# Designing an antibody Fv against a Campylobacter HicA family toxin

The target was a type II toxin-antitoxin system HicA family toxin from Campylobacter.

Target sequence: MITKDNLKQVLENLGFKNKNENYVKTINNYTLLIDYKNQSINYPKEIKIHDKTTSNFSHPENFVVFECVHRLLEKGYKAEHLELEPKWNLGRDKKRW

Starting Fv, numbered sequentially along each chain: VH: EVQLQQSGGELAKPGASVKMSCKSSGYTFTDYNMHWAKQAAGAGLEWIGYIDPEDGDTAYNAAFKGKATLAADKSSSTAYMAAAALTSEDSAVYYCARLSGGDGSYWGQGTTLTVSS VL: DVLMTQAPLTLPVSLGDQASISCRSSQAYISREGDFPLEWYLQKPGQSPALLIYKASNRASGVPDRFSGSGSGTDFTLKISRVEAEDLGVYYCFQRMETPYTFGGGTKLEIK

Predicted complex (target, then binder):
């Protein structure tokens, strides 16, 4: 759905501003940035990220996660209430899950 | 068949302590956590915590830390919950449960605790 | 603590109606994988809770296929395609995404 090839159009449709190959948008004082030079997705520091590979361009699903974060911030979720790629602490029950 | 058989109802005075039991059968007791939950009359369910009966490791809801103590006896396949410094707010039905998703979810029949009301 | 907010609190239905119950978490979980440890329980009058759904969408053994669960992240839904008398009682969602594990406040399914 979202790919490296269509990402720029998606960002423009979502209202990101391009400055020197950095696509930037600020939502409620949280800044989302797509850095094409370093091929990285820069999330607000308040978002808890359990697996930093969600921030690279290597996997198209990373752009889907990014679009979801954008949508939740637009809905008014606080960045400190967002967690990316959580690991579930189920203890012994995890093997049956 | 998996069964969780809980001990009988309790009537207690304020300030007392109680200990209730949950005897399991039909599965290997040490393979699963035992969870406990509270349900006051007319109210919803509240998770208390769990114990891993293999090593005694526990996790508690902070609201019950200091109130509830979970224990397990491997030799009798029995889990226990003790509650201390009882007040009328502790009056409820208490459930033990094996919460294992695709391996099944099994609940005891509940133990009713009434504190001098 | 993660707050699970159920809606509606009371759901009056006629037998044979479709019913829909929502459960929303105060914490948003975004994952490239979709295995959310979210469960649905039914407590019939005078009974212990019984598992209906685990992993948000998997029916427990013996649960009729008129029950379905869906959702991810923050919003989870239980649907009953045709309500039967045996379905009456209180429905709880239960999250095991982080400790303390928490139940929703419950939804009472009852006859109009």
């Amino acid at each position: 759905m979202i790919t490296k090839d269509n990402l720029k159009q998606v960002l423009e449709n979502l209202g990101f501003k391009n400055k020197n190959e950095n696509y930037v948008k600020t939502i409620n004082n949280y800044t989302l940035l797509i850095d094409y030079k370093n091929q990285s997705i820069n999330y607000p520091k308040e978002i808890k990220i359990h697996d930093k590979t969600t921030s690279n361009f290597s996997h198209p699903e990373n752009f889907v996660v990014f679009e979801c974060v954008h949508r939740l911030l637009e809905k008014g979720y606080k960045a400190e209430h967002l967690e990316l790629e959580p690991k579930w602490n189920l203890g012994r029950d995890k093997k049956r899950w | 068949e998996v069964q969780l058989q809980q001990s009988g109802g309790e009537l207690a005075k304020p300030g007392a302590s109680v200990k209730m039991s949950c005897k399991s059968s039909g599965y290997t007791f040490t393979d699963y956590n035992m969870h406990w939950a509270k349900q006051a009359a007319g109210a919803g369910l509240e998770w208390i915590g769990y114990i891993d009966p293999e090593d005694g490791d526990t996790a508690y809801n902070a609201a019950f830390k200091g109130k509830a103590t979970l224990a397990a006896d491997k030799s009798s396949s029995t889990a226990y919950m003790a509650a201390a410094a009882l007040t009328s707010e502790d009056s409820a039905v208490y459930y033990c449960a094996r919460l294992s998703g695709g391996d099944g979810s099994y609940w005891g029949q509940g133990t009713t605790l009434t504190v001098s009301s | 603590d993660v707050l699970m907010t159920q809606a509606p609190l009371t759901l009056p239905v006629s037998l044979g109606d479709q019913a829909s119950i929502s459960c929303r978490s105060s914490q948003a979980y975004i994952s490239r994988e979709g295995d959310f440890p979210l469960e649905w329980y039914l407590q019939k009058p005078g009974q212990s809770p019984a598992l209906l759904i685990y992993k948000a969408s998997n029916r427990a053994s013996g649960v009729p296929d008129r029950f379905s669960g869906s959702g991810s992240g923050t919003d989870f839904t239980l649907k009953i395609s045709r309500v039967e008398a045996e379905d009456l009682g209180v429905y709880y969602c239960f999250q095991r995404m982080e400790t303390p594990y928490t139940f929703g406040g419950g939804t009472k399914l009852e006859i109009k």

All structures and binding effects here are computed predictions, and experiments might show otherwise.

## The light-chain loops and their heavy-chain neighbours

The first mutant was light-chain I30R+F36D. I30 lay against target V65, C68, L72, L82 and L84, and F36 against target W88. Computed binding fell sharply from the starting level. No reliable complex emerged, plausibly because charges had replaced hydrophobic side chains on nonpolar surfaces.

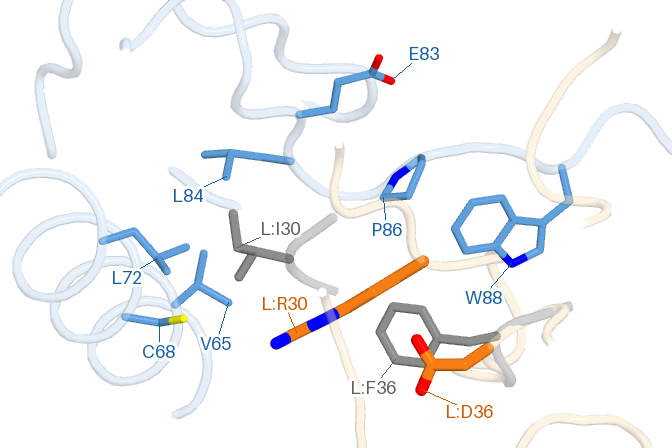
Light-chain I30R+F36D, overlaid on the earlier pose near target V65, L84 and W88, with old side chains gray, new ones orange and target residues blue. The close-ups each come from a single predicted structure, whose polar contacts are dashed; the text follows the consensus of the predictions, so the two can differ.

Heavy-chain S100A was combined with light-chain L38V+Y54H. S100 grazed target R96, L38 had no steady partner, and framework Y54 touched target W97. The prediction was a loss. The binding geometry was uncertain, leaving the cause open.

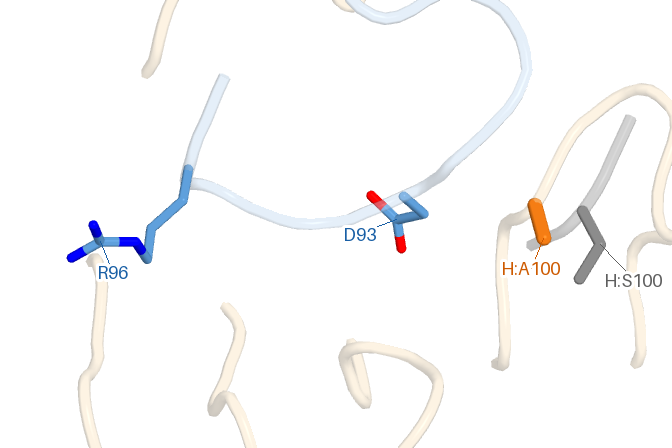
Heavy-chain S100A near target D93 and R96.

Heavy-chain D103E came with light-chain Q27T+E98W. D103 brushed target R96, while Q27 touched target H81 and hydrogen-bonded to target E83, which E98 also approached. These changes were predicted to impair binding severely. Without a dependable structure, none could be singled out.

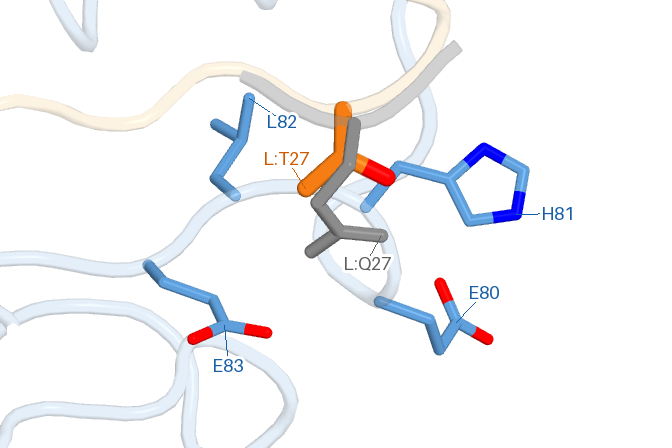
Light-chain Q27T near target H81 and E83.

Light-chain Q27H+E98H altered the same two positions, alongside heavy-chain D52K, which removed a salt bridge to target R92. This mutant came out ahead in the prediction and became the best design so far. In a shifted pose, K52 had no steady partner, H27 still touched target H81, and H98 hydrogen-bonded to target E83. Relieving repulsion between two glutamates may have helped.

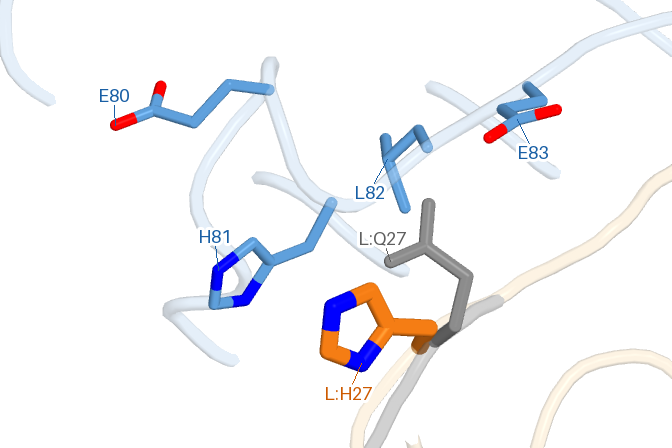
Light-chain Q27H near target H81 and E83.

Heavy-chain L99P and light-chain F36G followed. L99 had no steady target contact, and F36 now only skimmed target W88. Computed binding went up, and both changes were carried forward. Neither new residue gained a contact, and the hydrogen bond from light-chain H98 disappeared. Proline and glycine may have altered loop shape, but the contacts did not explain the gain.

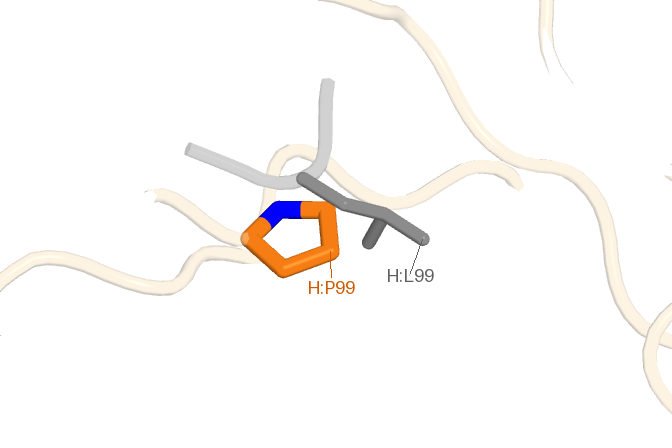
Heavy-chain L99P, with no target residue close enough to draw.

Light-chain Y29D+S31T+P37L replaced residues that touched target E83, hydrogen-bonded to target E85, and rested against target W88 and L90, respectively. A large predicted loss resulted. The complex could not be modelled reliably, although placing aspartate beside target E83 could have introduced repulsion.

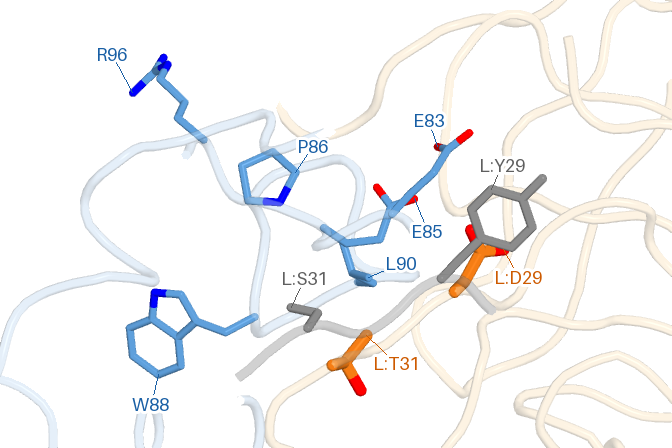
Light-chain S31T+Y29D near target E83, E85, P86 and W88.

## The target's C-terminal loop and the strand before it

Heavy-chain D31E+S100A+G101S altered marginal contacts: D31 with target G91 and R92, S100 with target L90, and G101 with target L90 and W97. Computed binding stayed about level, and the changes were not kept. S101 reached target D93, E31 remained peripheral and A100 had no steady partner, suggesting that this edge tolerated modest changes.

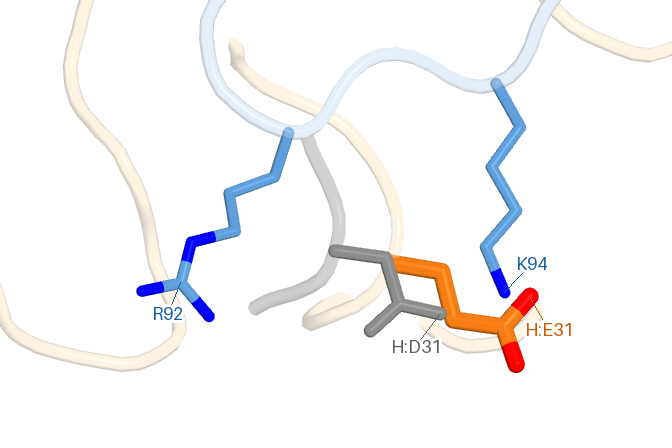
Heavy-chain D31E near target R92 and K94.

Heavy-chain N33Y was paired with light-chain Y29K. N33 had grazed target G91, and Y29 had lain against target E83. The pair was predicted to impair binding. Y33 reached target D93, and K29 touched target E83, P86 and W88 without forming a salt bridge. Light-chain M97 lost a backbone hydrogen bond to target W88, which may have offset the added contacts.

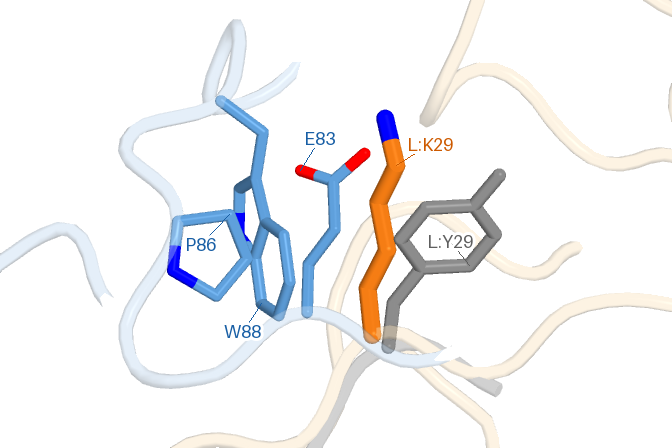
Light-chain Y29K near target E83, P86 and W88.

In light-chain H27I+A28G+D35N, the original H27 touched target H81, A28 made backbone hydrogen bonds with target H81 and E83, and D35 had no steady partner. The mutant came out behind in the prediction. Those contacts all survived, so they offered no explanation, though glycine might have loosened the backbone pairing.

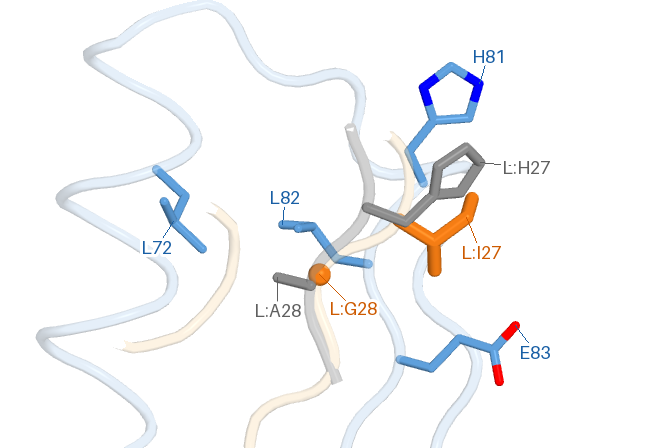
Light-chain A28G+H27I near target H81, L82 and E83.

Heavy-chain D31H was joined by light-chain P37K+H98K. D31 skimmed target G91 and R92, P37 met target W88 and L90, and H98 lacked a steady contact. Computed binding went down. In a shifted pose, H31 hydrogen-bonded to target K95 and W97, and K98 formed a salt bridge with target E83. However, K37 lost target L90 and light-chain S31 lost its hydrogen bond to target E85, perhaps outweighing the new bonds.

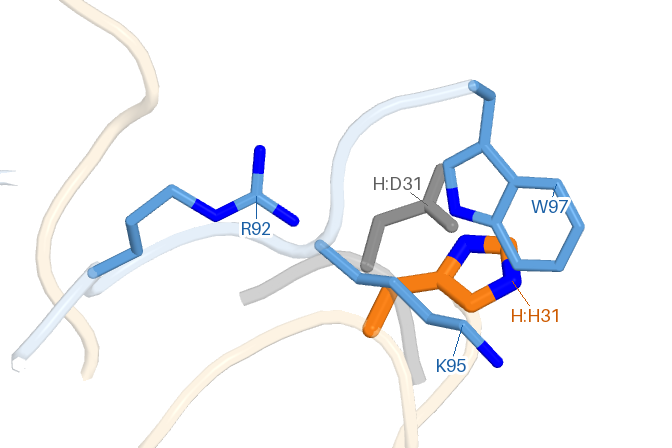
Heavy-chain D31H near target R92, K95 and W97.

Heavy-chain D31H was then combined with light-chain I30M+R96G. D31 was peripheral, I30 sat against target V65, C68 and L84, and R96 brushed target W88 and L90. The result was a predicted loss. H31 and G96 made little contact, while M30 reached target V69, L72 and L82 but left V65. Flexible methionine may have fitted less well than branched isoleucine, although its effect was not isolated.

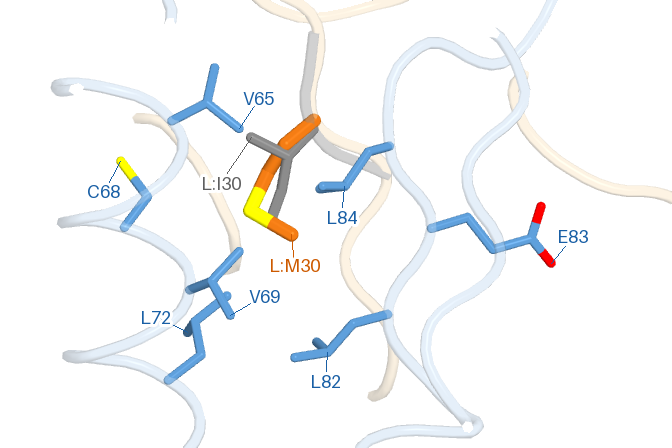
Light-chain I30M among target V65, C68, V69, L72 and L84.

Heavy-chain D31E accompanied light-chain S31R+K55R. D31 lay loosely near target G91 and R92, S31 hydrogen-bonded to target E85, and K55 had no steady partner. These changes were predicted to improve binding, making this the best design so far. E31 made a backbone hydrogen bond with target D93, and R55 met target W97. R31 lay along target E85, P86 and W88 and hydrogen-bonded to the P86 backbone. Arginine's reach and flat charged group probably suited these tryptophan-containing surfaces.

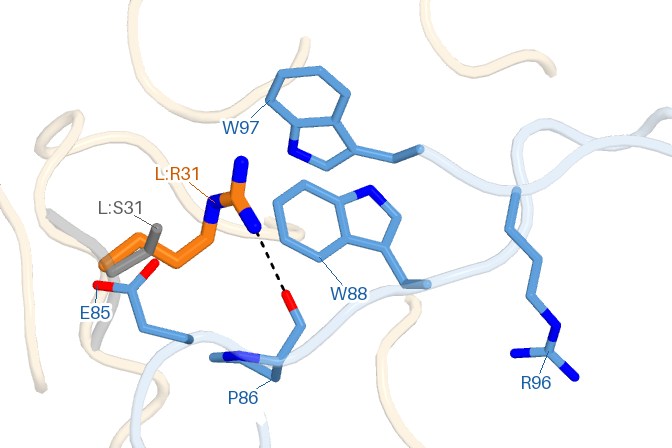
Light-chain S31R near target E85, P86 and W88.

Light-chain R31S+R55K reversed both arginines, which touched target E85, P86, W88 and W97, while leaving heavy-chain E31 in place. Computed binding dropped. S31 retained only a hydrogen bond to target E85, and K55 lost target W97. One or both arginines therefore appeared to contribute to the preceding gain.

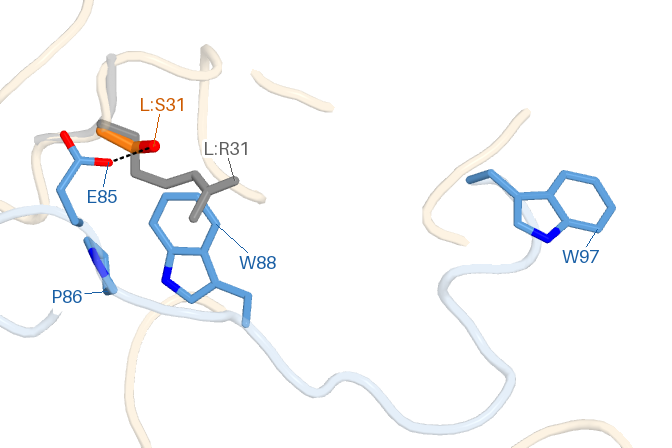
Light-chain R31S near target E85, P86 and W88.

Heavy-chain P99N+S100N came with light-chain P37E. P99 grazed target L90 and G91, S100 grazed target L90, and P37 rested against target W88. The prediction put this mutant behind. N99 had no steady partner, N100 hydrogen-bonded to target D93, and E37 still met target W88. Removing two prolines may have relaxed useful loop shapes.

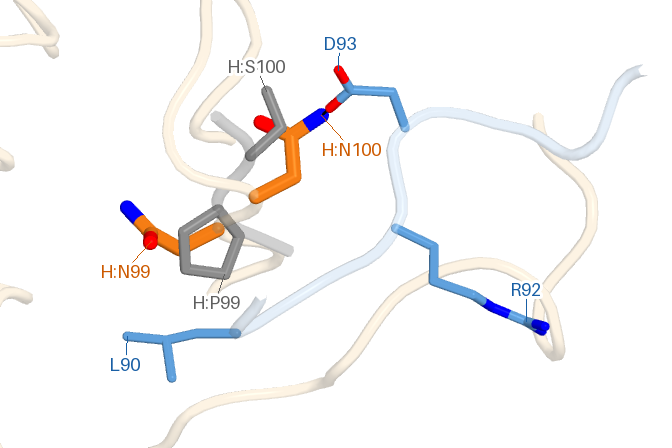
Heavy-chain S100N+P99N near target L90, R92 and D93.

Heavy-chain K52D and light-chain H27Q+R31S restored starting residues. K52 had skimmed target D93, H27 touched target H81, and R31 spanned target E85, P86 and W88. The predicted loss was large. D52 formed salt bridges with target R92 and K95 and Q27 kept target H81, but the pose shifted and S31 held only target E85. The salt bridges apparently could not compensate.

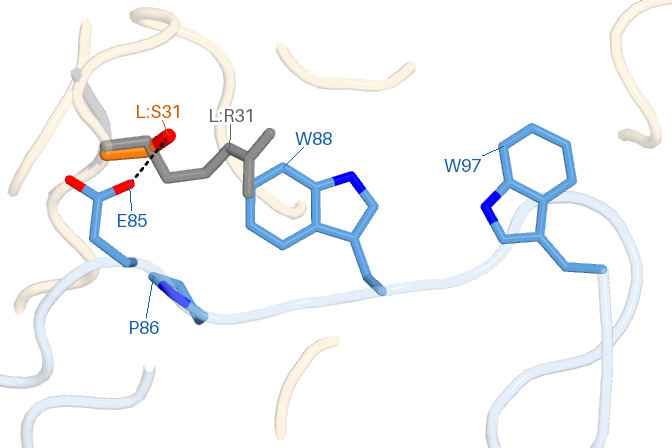
Light-chain R31S beside target E85, P86 and W88.

Heavy-chain E31Q was combined with light-chain G36I+P37Y. E31 had a backbone hydrogen bond with target D93, while G36 brushed and P37 touched target W88. Computed binding declined. Q31 bonded to the backbone of target R92 instead, I36 had no steady partner, and Y37 covered target W88 and L90. The contacts gave no clear cause, but the glycine-proline pair may have helped shape the loop.

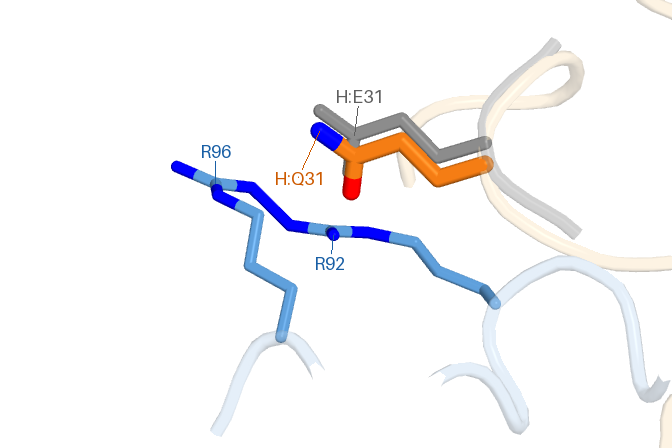
Heavy-chain E31Q near target R92 and R96, with the old binder overlaid on the new pose.

## The hydrophobic patch between helix and strand

Light-chain H27S+I30Y replaced the residues facing target H81 and the patch of target V65, C68 and L84. The mutant came out far behind in the prediction. No trustworthy complex was obtained, and tyrosine may have been too bulky or polar for the patch.

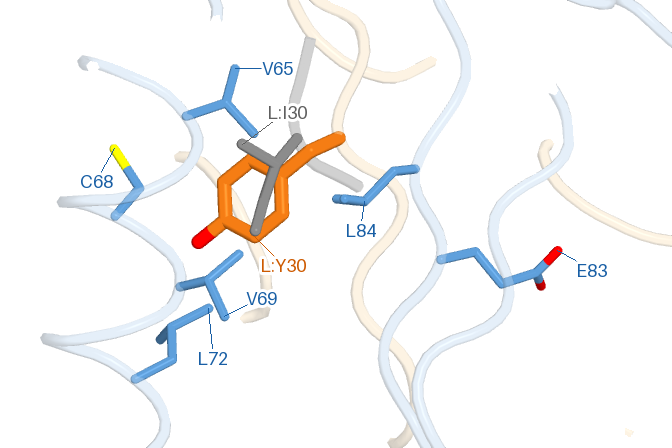
Light-chain I30Y near target V65, C68, L72 and L84.

Heavy-chain G101E was combined with light-chain I30L+Y101I. G101 made a backbone hydrogen bond with target L90, I30 occupied the patch, and Y101 had no steady partner. Computed binding was essentially unchanged, and the mutant was not adopted. L30 kept target C68, L84 and its backbone bonds, E101 lost target L90, and I101 reached target W97. Leucine seemed tolerated, though opposing effects could have cancelled.

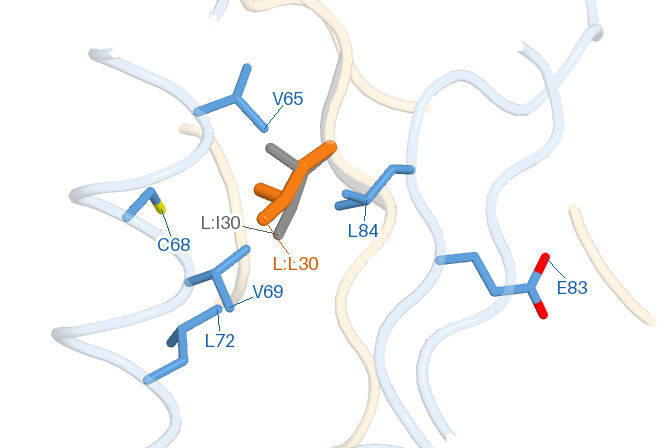
Light-chain I30L near target V65, C68 and L84.

## The interface as a whole

The best design overall carried heavy-chain D31E+D52K+L99P and light-chain Q27H+S31R+F36G+K55R+E98H. Its interface was modelled with confidence, and its predicted binding was far better than at the start.

Final sequence: VH: EVQLQQSGGELAKPGASVKMSCKSSGYTFTEYNMHWAKQAAGAGLEWIGYIKPEDGDTAYNAAFKGKATLAADKSSSTAYMAAAALTSEDSAVYYCARPSGGDGSYWGQGTTLTVSS VL: DVLMTQAPLTLPVSLGDQASISCRSSHAYIRREGDGPLEWYLQKPGQSPALLIYRASNRASGVPDRFSGSGSGTDFTLKISRVEAEDLGVYYCFQRMHTPYTFGGGTKLEIK

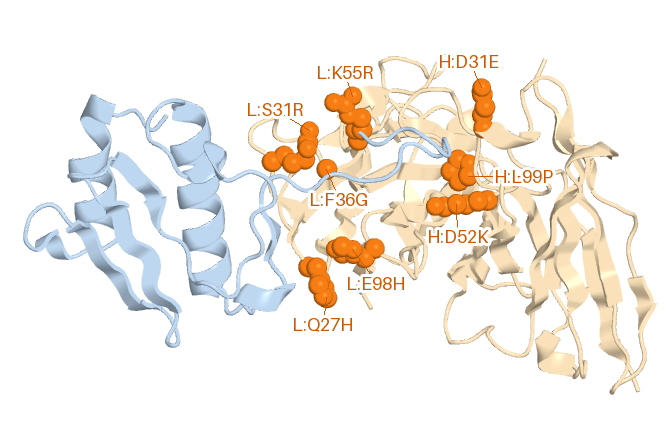
The final complex, with the target pale blue, the binder pale orange and changed side chains as orange spheres.

The predictions favored an interface built on light-chain CDR1. The backbones of A28 and I30 paired with target H81, E83 and E85, and position 30 suited a branched aliphatic side chain against target V65, C68 and L84. Light-chain R32, never varied, supplied positive charge to target D51 and E85.

Around this core, the predictions favored light-chain arginines at 31 and 55 against target W88 and W97, histidines at 27 and 98 beside target H81 and E83, and retention of Y29, G36 and P37. Heavy-chain residues 31 to 33 and G101 held the target's L90 to D93 loop, mostly through backbone hydrogen bonds.

Because changes came in groups, individual preferences remained inferences. The predictions argued against charged or aromatic residues at light-chain 30, acidic residues next to target E83, replacement of light-chain P37, and peripheral salt bridges gained at the expense of light-chain CDR1 contacts.